# Substitutions in a minibinder against a SocA-like Panacea domain protein

The target is an antitoxin SocA-like Panacea domain-containing protein.

Target sequence: MVQLLSCFEIADYFIWLANETGSFISHLKLQKLVYYAQAWHLALYNFPLFEEDFQAWVHGPVIPELYQKYQSFNWQPILKEVDFPQLPDNILAFLEEVAKEYFACDAYELEQMVHLEEPWQKARANLPADTPSEAIIQKEWMQEYYGSRAQEENQ

Starting binder sequence: MEEEIREILELARRQDYDAAEERLDAFYEKYRDELSSADRVKIKLRYRDRYRAELAEAVASGDPDAIEAARAKIRAVNFLYDGLAYLDEVYGQ

The predicted pose of the binder on its target:
């Protein structure tokens, strides 16, 4: 049985990693790392890591609950001491692979990547790029888009 | 404008994030009607490209103090951009 986690456990992994490596992680970067973890889990396993939804904000996908949790840091680095999350070994191995791909990118680079990808674009529909939106990025769109990219990488 | 950006970057480089935040908030309010999102990206890229070049030189020299100095400047540019993006999301309308 695949265990459904919370976005907060996934976020704690990336915050812990930033603390261990002395890396800069703001709320903006955190959201995108959590987004790609969900995106690739949907693509590879056809099942979400967590149920919380991303909204298609101007500067990338945002889980409102996670935003609320780290709101007090504003845009400062999240210098919060977190314990290494107690996650199943297969999830930790998966998150390590996500980190290898994305953790070195800054928030701007991750934003540019997301802006070019169909799930965020579909949620934005025909809105101007700088217009705020709370539209949900459907998990089905993420599964379809990143699933097709996973097949291309195996070719 | 440029001097204000450099002051914010210096505060963030020293990890004086409360002071840097206060200055960036004032900067955003002062310039919100003059700077487009594209202009803010140009500011990020100009400083990032400069400091990434400094990092590359420091890595080639093998001097750990120079490497850390360049990395601190890169972190400061990330603070600047992430703050402008955050303020756009909160106050941009």

Every structure and outcome here is a computational prediction, with nothing measured in a lab.

## S37->Q and Q93->R

With S37->Q in helix 3 and Q93->R at the C-terminus, the binder ranks far higher. Neither original residue keeps a steady hold on the target. Q37 only grazes target H59 and E111, while R93 lies against target W57 and forms a salt bridge with E134. Arginine suits such aromatic and acidic neighbors, but neither substitution is tested alone. Both carry forward as the baseline, the best design so far.

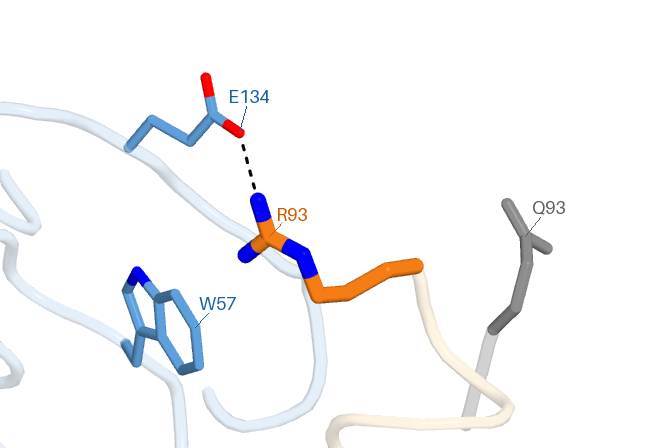
Q93->R beside target W57 and E134, with the old binder overlaid on the new pose (old side chain gray, new one orange, target residues blue). Only one of the repeated predictions is pictured each time, with dashes for its possible hydrogen bonds; some don't hold up in repeat predictions, and the text doesn't count them.

## Y17->R

Y17->R, in helix 2, is predicted to bind far worse. The tyrosine rests on target Q76, P77 and L79, with a backbone hydrogen bond to Q76. Arginine keeps only L79, and binder D18 also loses its bond to Q76. A flat ring probably fits this loop better than a flexible, charged chain.

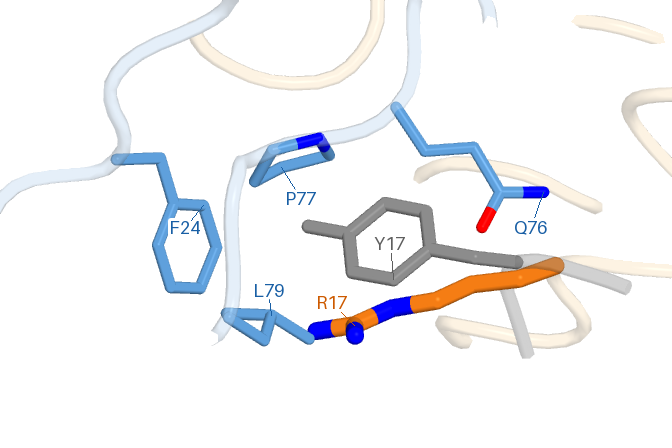
Y17->R with target F24, Q76, P77 and L79.

## K44->M

The helix 3 variant K44->M ranks lower than the baseline. Methionine preserves lysine's packing against target Y108 but cannot form its salt bridge with D106, which suggests that the positive charge matters.

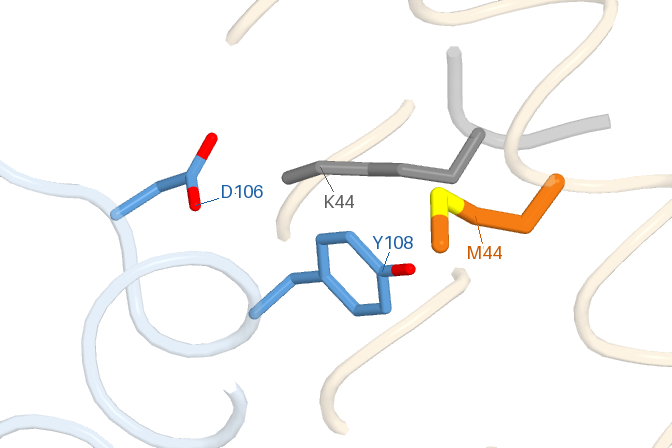
K44->M beside target D106 and Y108.

## E21->F and R48->N

Combining E21->F in helix 2 with R48->N in helix 3 is predicted to be deleterious. F21 still touches target N74 and W75 but gives up glutamate's hydrogen bonds to N74 and Q76. N48 merely brushes target D106, where arginine makes salt bridges with both D106 and E109. Either loss could explain the drop.

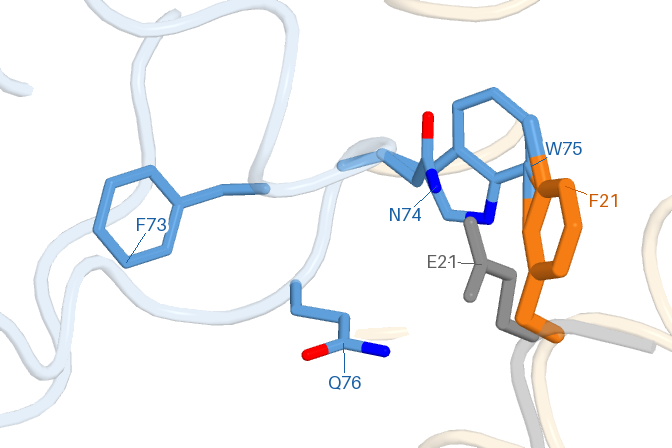
E21->F with target F73, N74, W75 and Q76.

## F79->H

F79->H, in helix 4, ranks far worse. Phenylalanine nestles among target F24, W75, Q76 and P77. Histidine loses F24, as does the neighboring binder residue N78. The smaller, more polar ring seems a poor match for this largely hydrophobic patch.

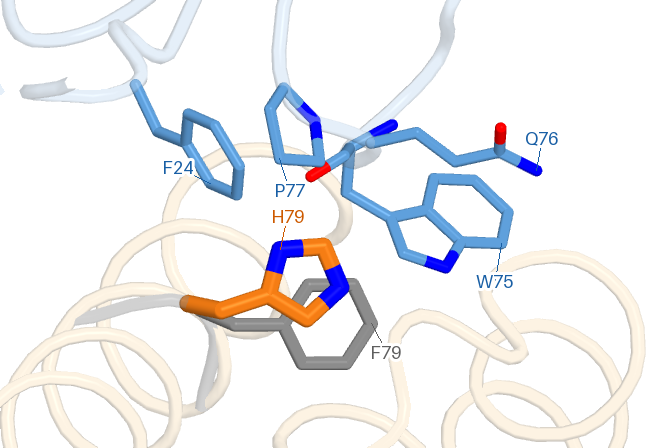
F79->H among target F24, W75, Q76 and P77.

## Q15->E and E89->Q

A variant with Q15->E in a loop and E89->Q in helix 4 is predicted to bind much more weakly. Binder position 15 has no lasting target contact in either form. Q89 stays against target W57 but loses glutamate's hydrogen bond to the H59 backbone. That bond may matter, although both substitutions also alter charge and their effects cannot be separated.

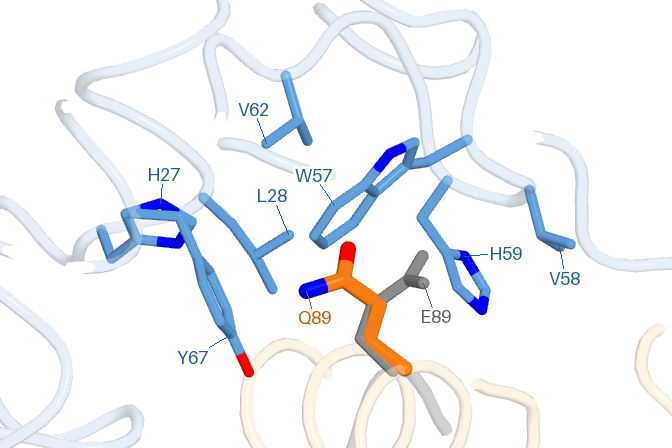
E89->Q with target H27, L28, W57, V58, H59, V62 and Y67.

## F79->V

F79->V is predicted to be strongly deleterious. Valine retains target F24 and W75 but no longer reaches Q76 or P77. Taken with the histidine variant, this suggests that the position needs both the size and the hydrophobicity of phenylalanine.

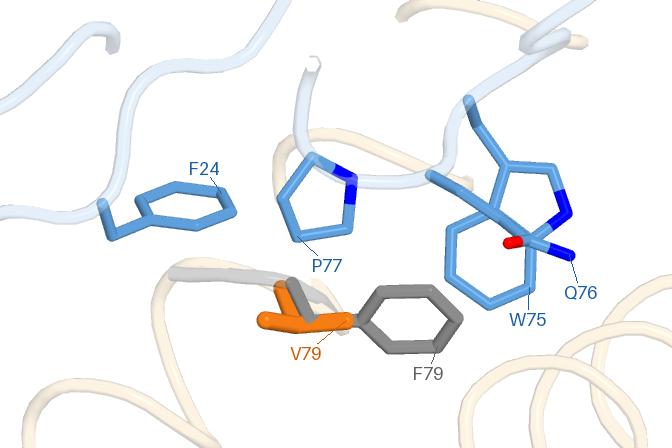
F79->V among target F24, W75, Q76 and P77.

## Y17->L and D82->M

Together, Y17->L in helix 2 and D82->M in helix 4 rank far lower. The pair removes the ring lying on target Q76, P77 and L79, along with the aspartate that hydrogen-bonds to target S26 and touches L28. The binder cannot be placed reliably, so its new contacts are unknown.

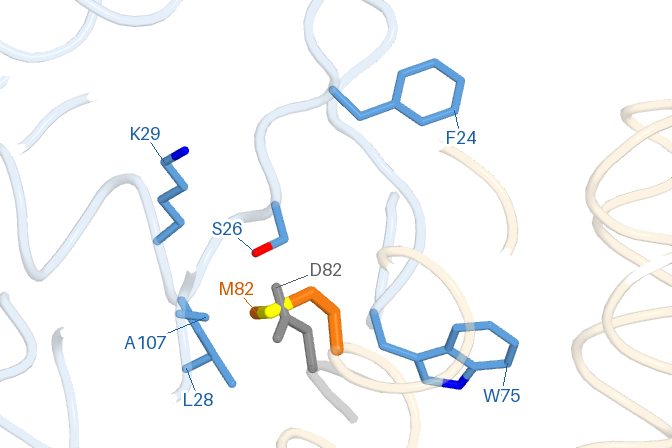
D82->M with target F24, S26, L28, K29, W75 and A107.

## F79->Y and D82->A

The helix 4 pair F79->Y and D82->A is predicted to bind far worse. Tyrosine adds a hydroxyl to the ring that normally meets target F24 and W75, while alanine cannot supply the side-chain bond to target S26. Either could hurt, but the modelled complex is too uncertain to say how.

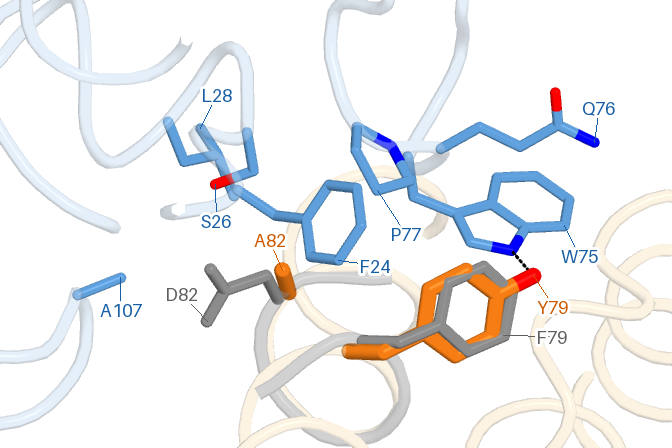
F79->Y and D82->A with target F24, S26, L28, W75, Q76, P77 and A107.

## D82->M

On its own, D82->M ranks far worse, again without a trustworthy binding arrangement. This substitution is therefore enough to account for the earlier paired result, leaving the effect of Y17->L unknown. Target S26 probably favors a short hydrogen-bond acceptor here.

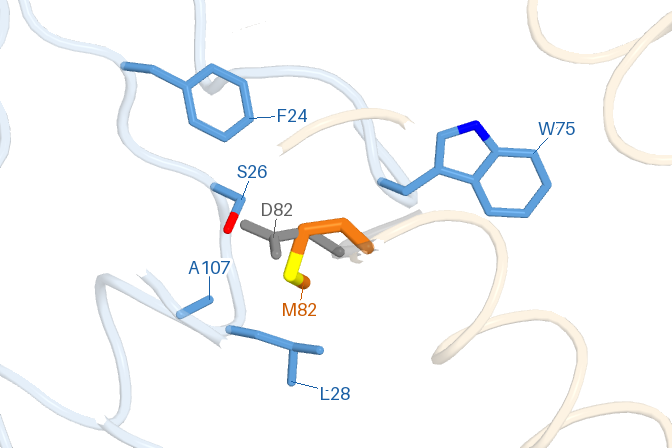
D82->M with target F24, S26, L28, W75 and A107.

## N78->E and Y81->Q

Making N78->E and Y81->Q in helix 4 is predicted to be highly deleterious. E78 keeps asparagine's contact with target F24 but brings a negative charge close to target D106. Q81 still meets target Y108 but loses tyrosine's hydrogen bond to E111. Repulsion and the missing bond are both plausible causes.

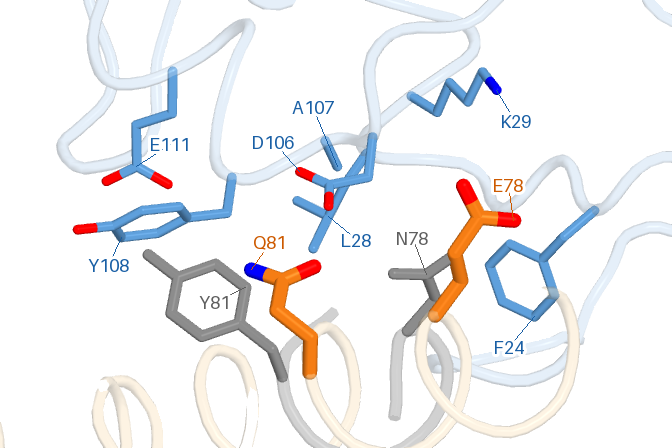
N78->E and Y81->Q with target F24, L28, K29, D106, A107, Y108 and E111.

## V41->A and A69->R

V41->A in helix 3 with A69->R in helix 4 is predicted to be neutral, and the baseline stays. Alanine touches target Y108 as valine does, and binder position 69 makes no stable contact either way. The backbone hydrogen bonds linking binder Y17 and E21 to target Q76 and W75 disappear, so their loss alone is a weak explanation for drops in other variants.

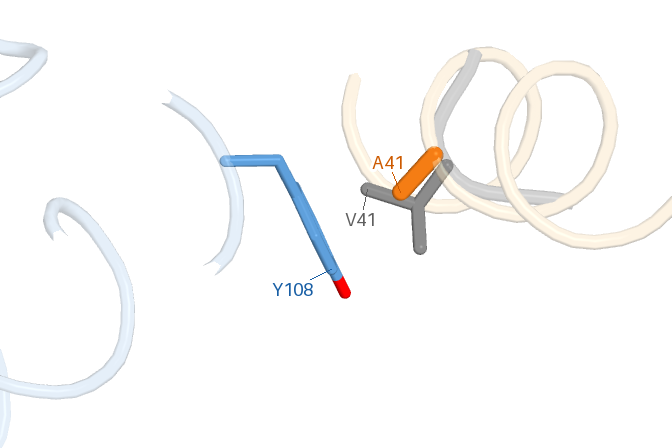
V41->A beside target Y108.

## R93->L

At the C-terminus, R93->L is predicted to bind more weakly. Leucine gives up the packing on target W57 and the salt bridge with E134, and only skims V58, D130 and P132. This supports a useful role for arginine in this baseline.

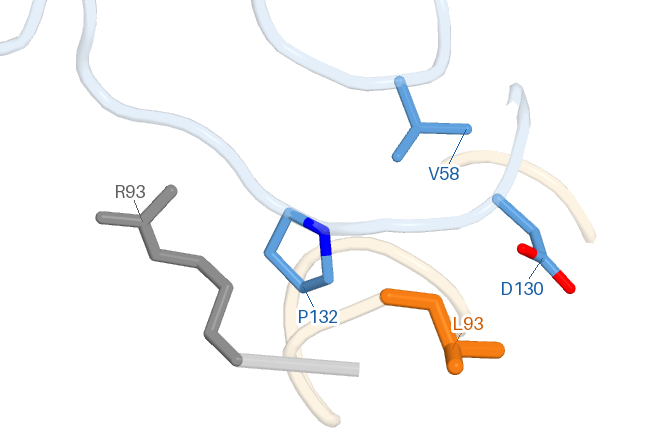
R93->L near target V58, D130 and P132, with the old binder overlaid on the new pose.

## V41->L

V41->L, in helix 3, ranks far lower. Both side chains sit against target Y108, so the contacts offer no clear explanation. Since alanine appears tolerated, the longer leucine may simply lack room.

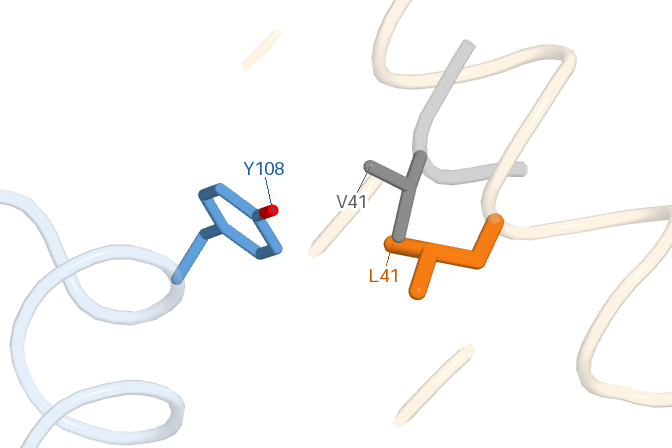
V41->L beside target Y108.

## D18->T and Y86->N

The variant carrying D18->T in helix 2 and Y86->N in helix 4 ranks worse. Threonine loses aspartate's hydrogen bond to target Q76. Where tyrosine spans target H27, Y67, N74 and W75, the smaller asparagine reaches only W75. Both changes thin the interface and may share the cost.

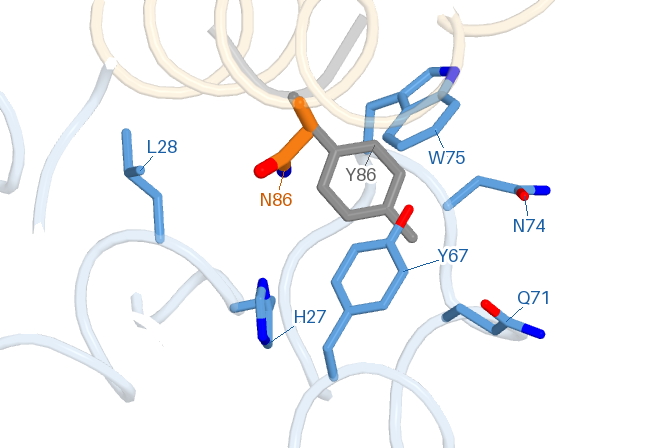
Y86->N with target H27, L28, Y67, Q71, N74 and W75.

## D18->L and A85->S

With D18->L in helix 2 and A85->S in helix 4, the design is predicted to bind far worse. Leucine cannot make the side-chain bond to target Q76. Serine keeps alanine's contact with target H59 but loses L28, as does binder D82. A hydroxyl may be unwelcome beside that hydrophobic residue, though its effect is not isolated.

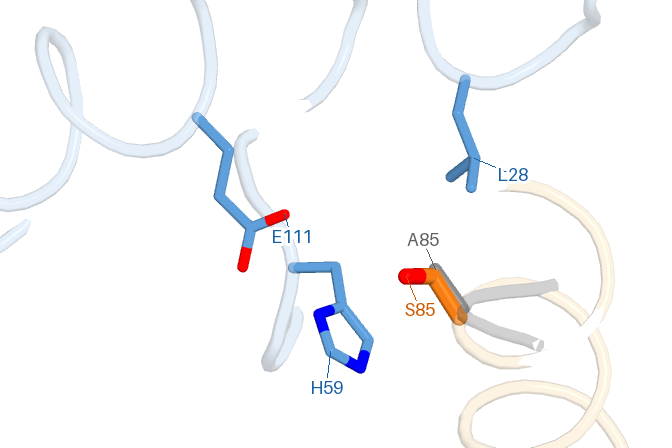
A85->S with target L28, H59 and E111.

## Y81->F

Y81->F, in helix 4, ranks far below the baseline. Tyrosine leans on target Y108 and hydrogen-bonds to E111, whereas the phenylalanine variant yields no dependable model of the complex. Only a hydroxyl is removed, which points to the E111 bond, also missing with Y81->Q, as important.

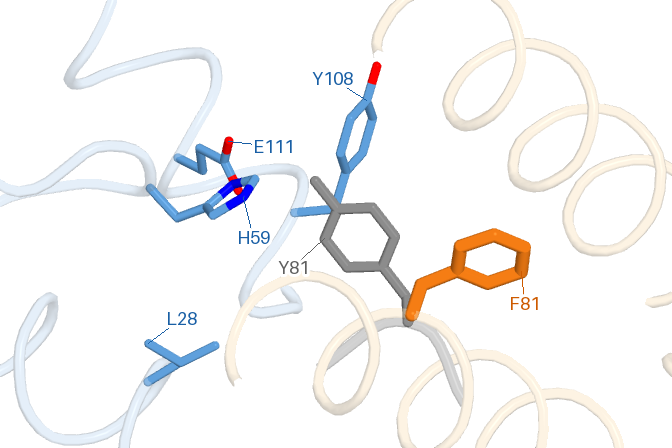
Y81->F with target L28, H59, Y108 and E111.

## A12->L

A12->L, in helix 1, is predicted to bind more tightly and joins the baseline. Alanine has no persistent target contact, but leucine reaches target W75, probably burying more of its ring. Binder Q15 and Y17 also gain contact with target F24, and binder D25 hydrogen-bonds to W75, although Y17 lets go of target L79.

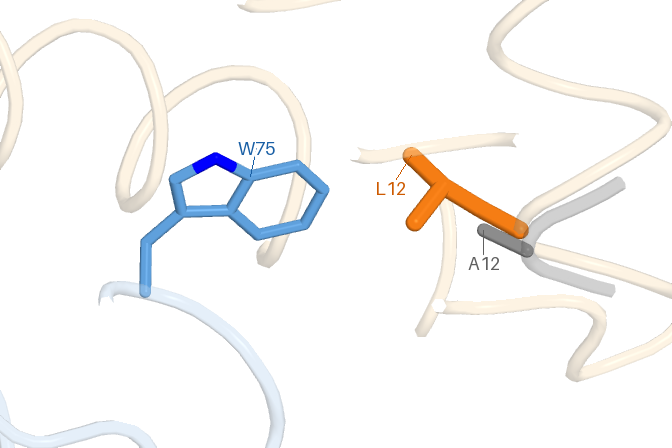
A12->L beside target W75.

## The final design

The best design carries A12->L, S37->Q and Q93->R. It ranks far higher than the start, and its interface is predicted with confidence.

Final binder sequence: MEEEIREILELLRRQDYDAAEERLDAFYEKYRDELSQADRVKIKLRYRDRYRAELAEAVASGDPDAIEAARAKIRAVNFLYDGLAYLDEVYGR

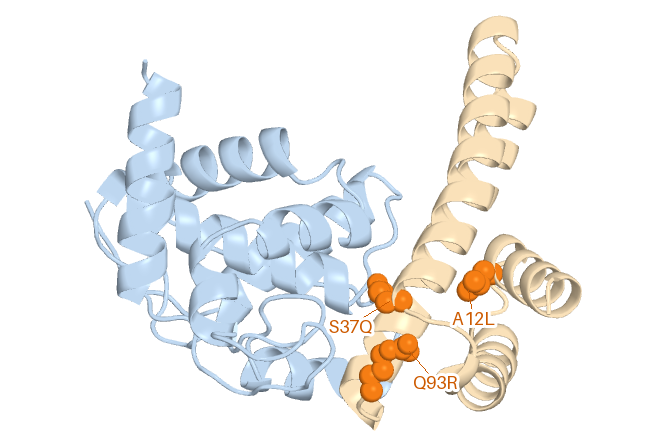
The final complex, with the target pale blue, the binder pale orange and the side chains that differ from the start as orange spheres.

## What this target wants from a binder

The predictions favor hydrophobic and aromatic side chains around target F24, W75 and P77. Binder Y17, F79 and Y86 supply rings, and L12 extends the coverage of W75. Alongside them, binder D18 and E21 hydrogen-bond to target Q76, though they are only tested in pairs with other positions.

On helix 4, the models favor precise polar partners: aspartate at 82 for target S26, and tyrosine at 81, hydroxyl included, for target E111. Paired variants also point to glutamate at 89 for the target's H59 backbone and alanine at 85 beside H59.

Positive charge is preferred opposite target D106 and E109, where binder K44, R48 and R52 form salt bridges. Arginine also outranks leucine at binder position 93, although it makes no steady contact in the final model.

The predictions argue against a smaller or more polar residue at binder position 79, arginine at 17, extra bulk at 41 and, less certainly, negative charge at 78. They also discourage trading an existing salt bridge or side-chain hydrogen bond for a nonpolar group. The hydrophobic addition that ranks better creates a contact at a position that had none to lose.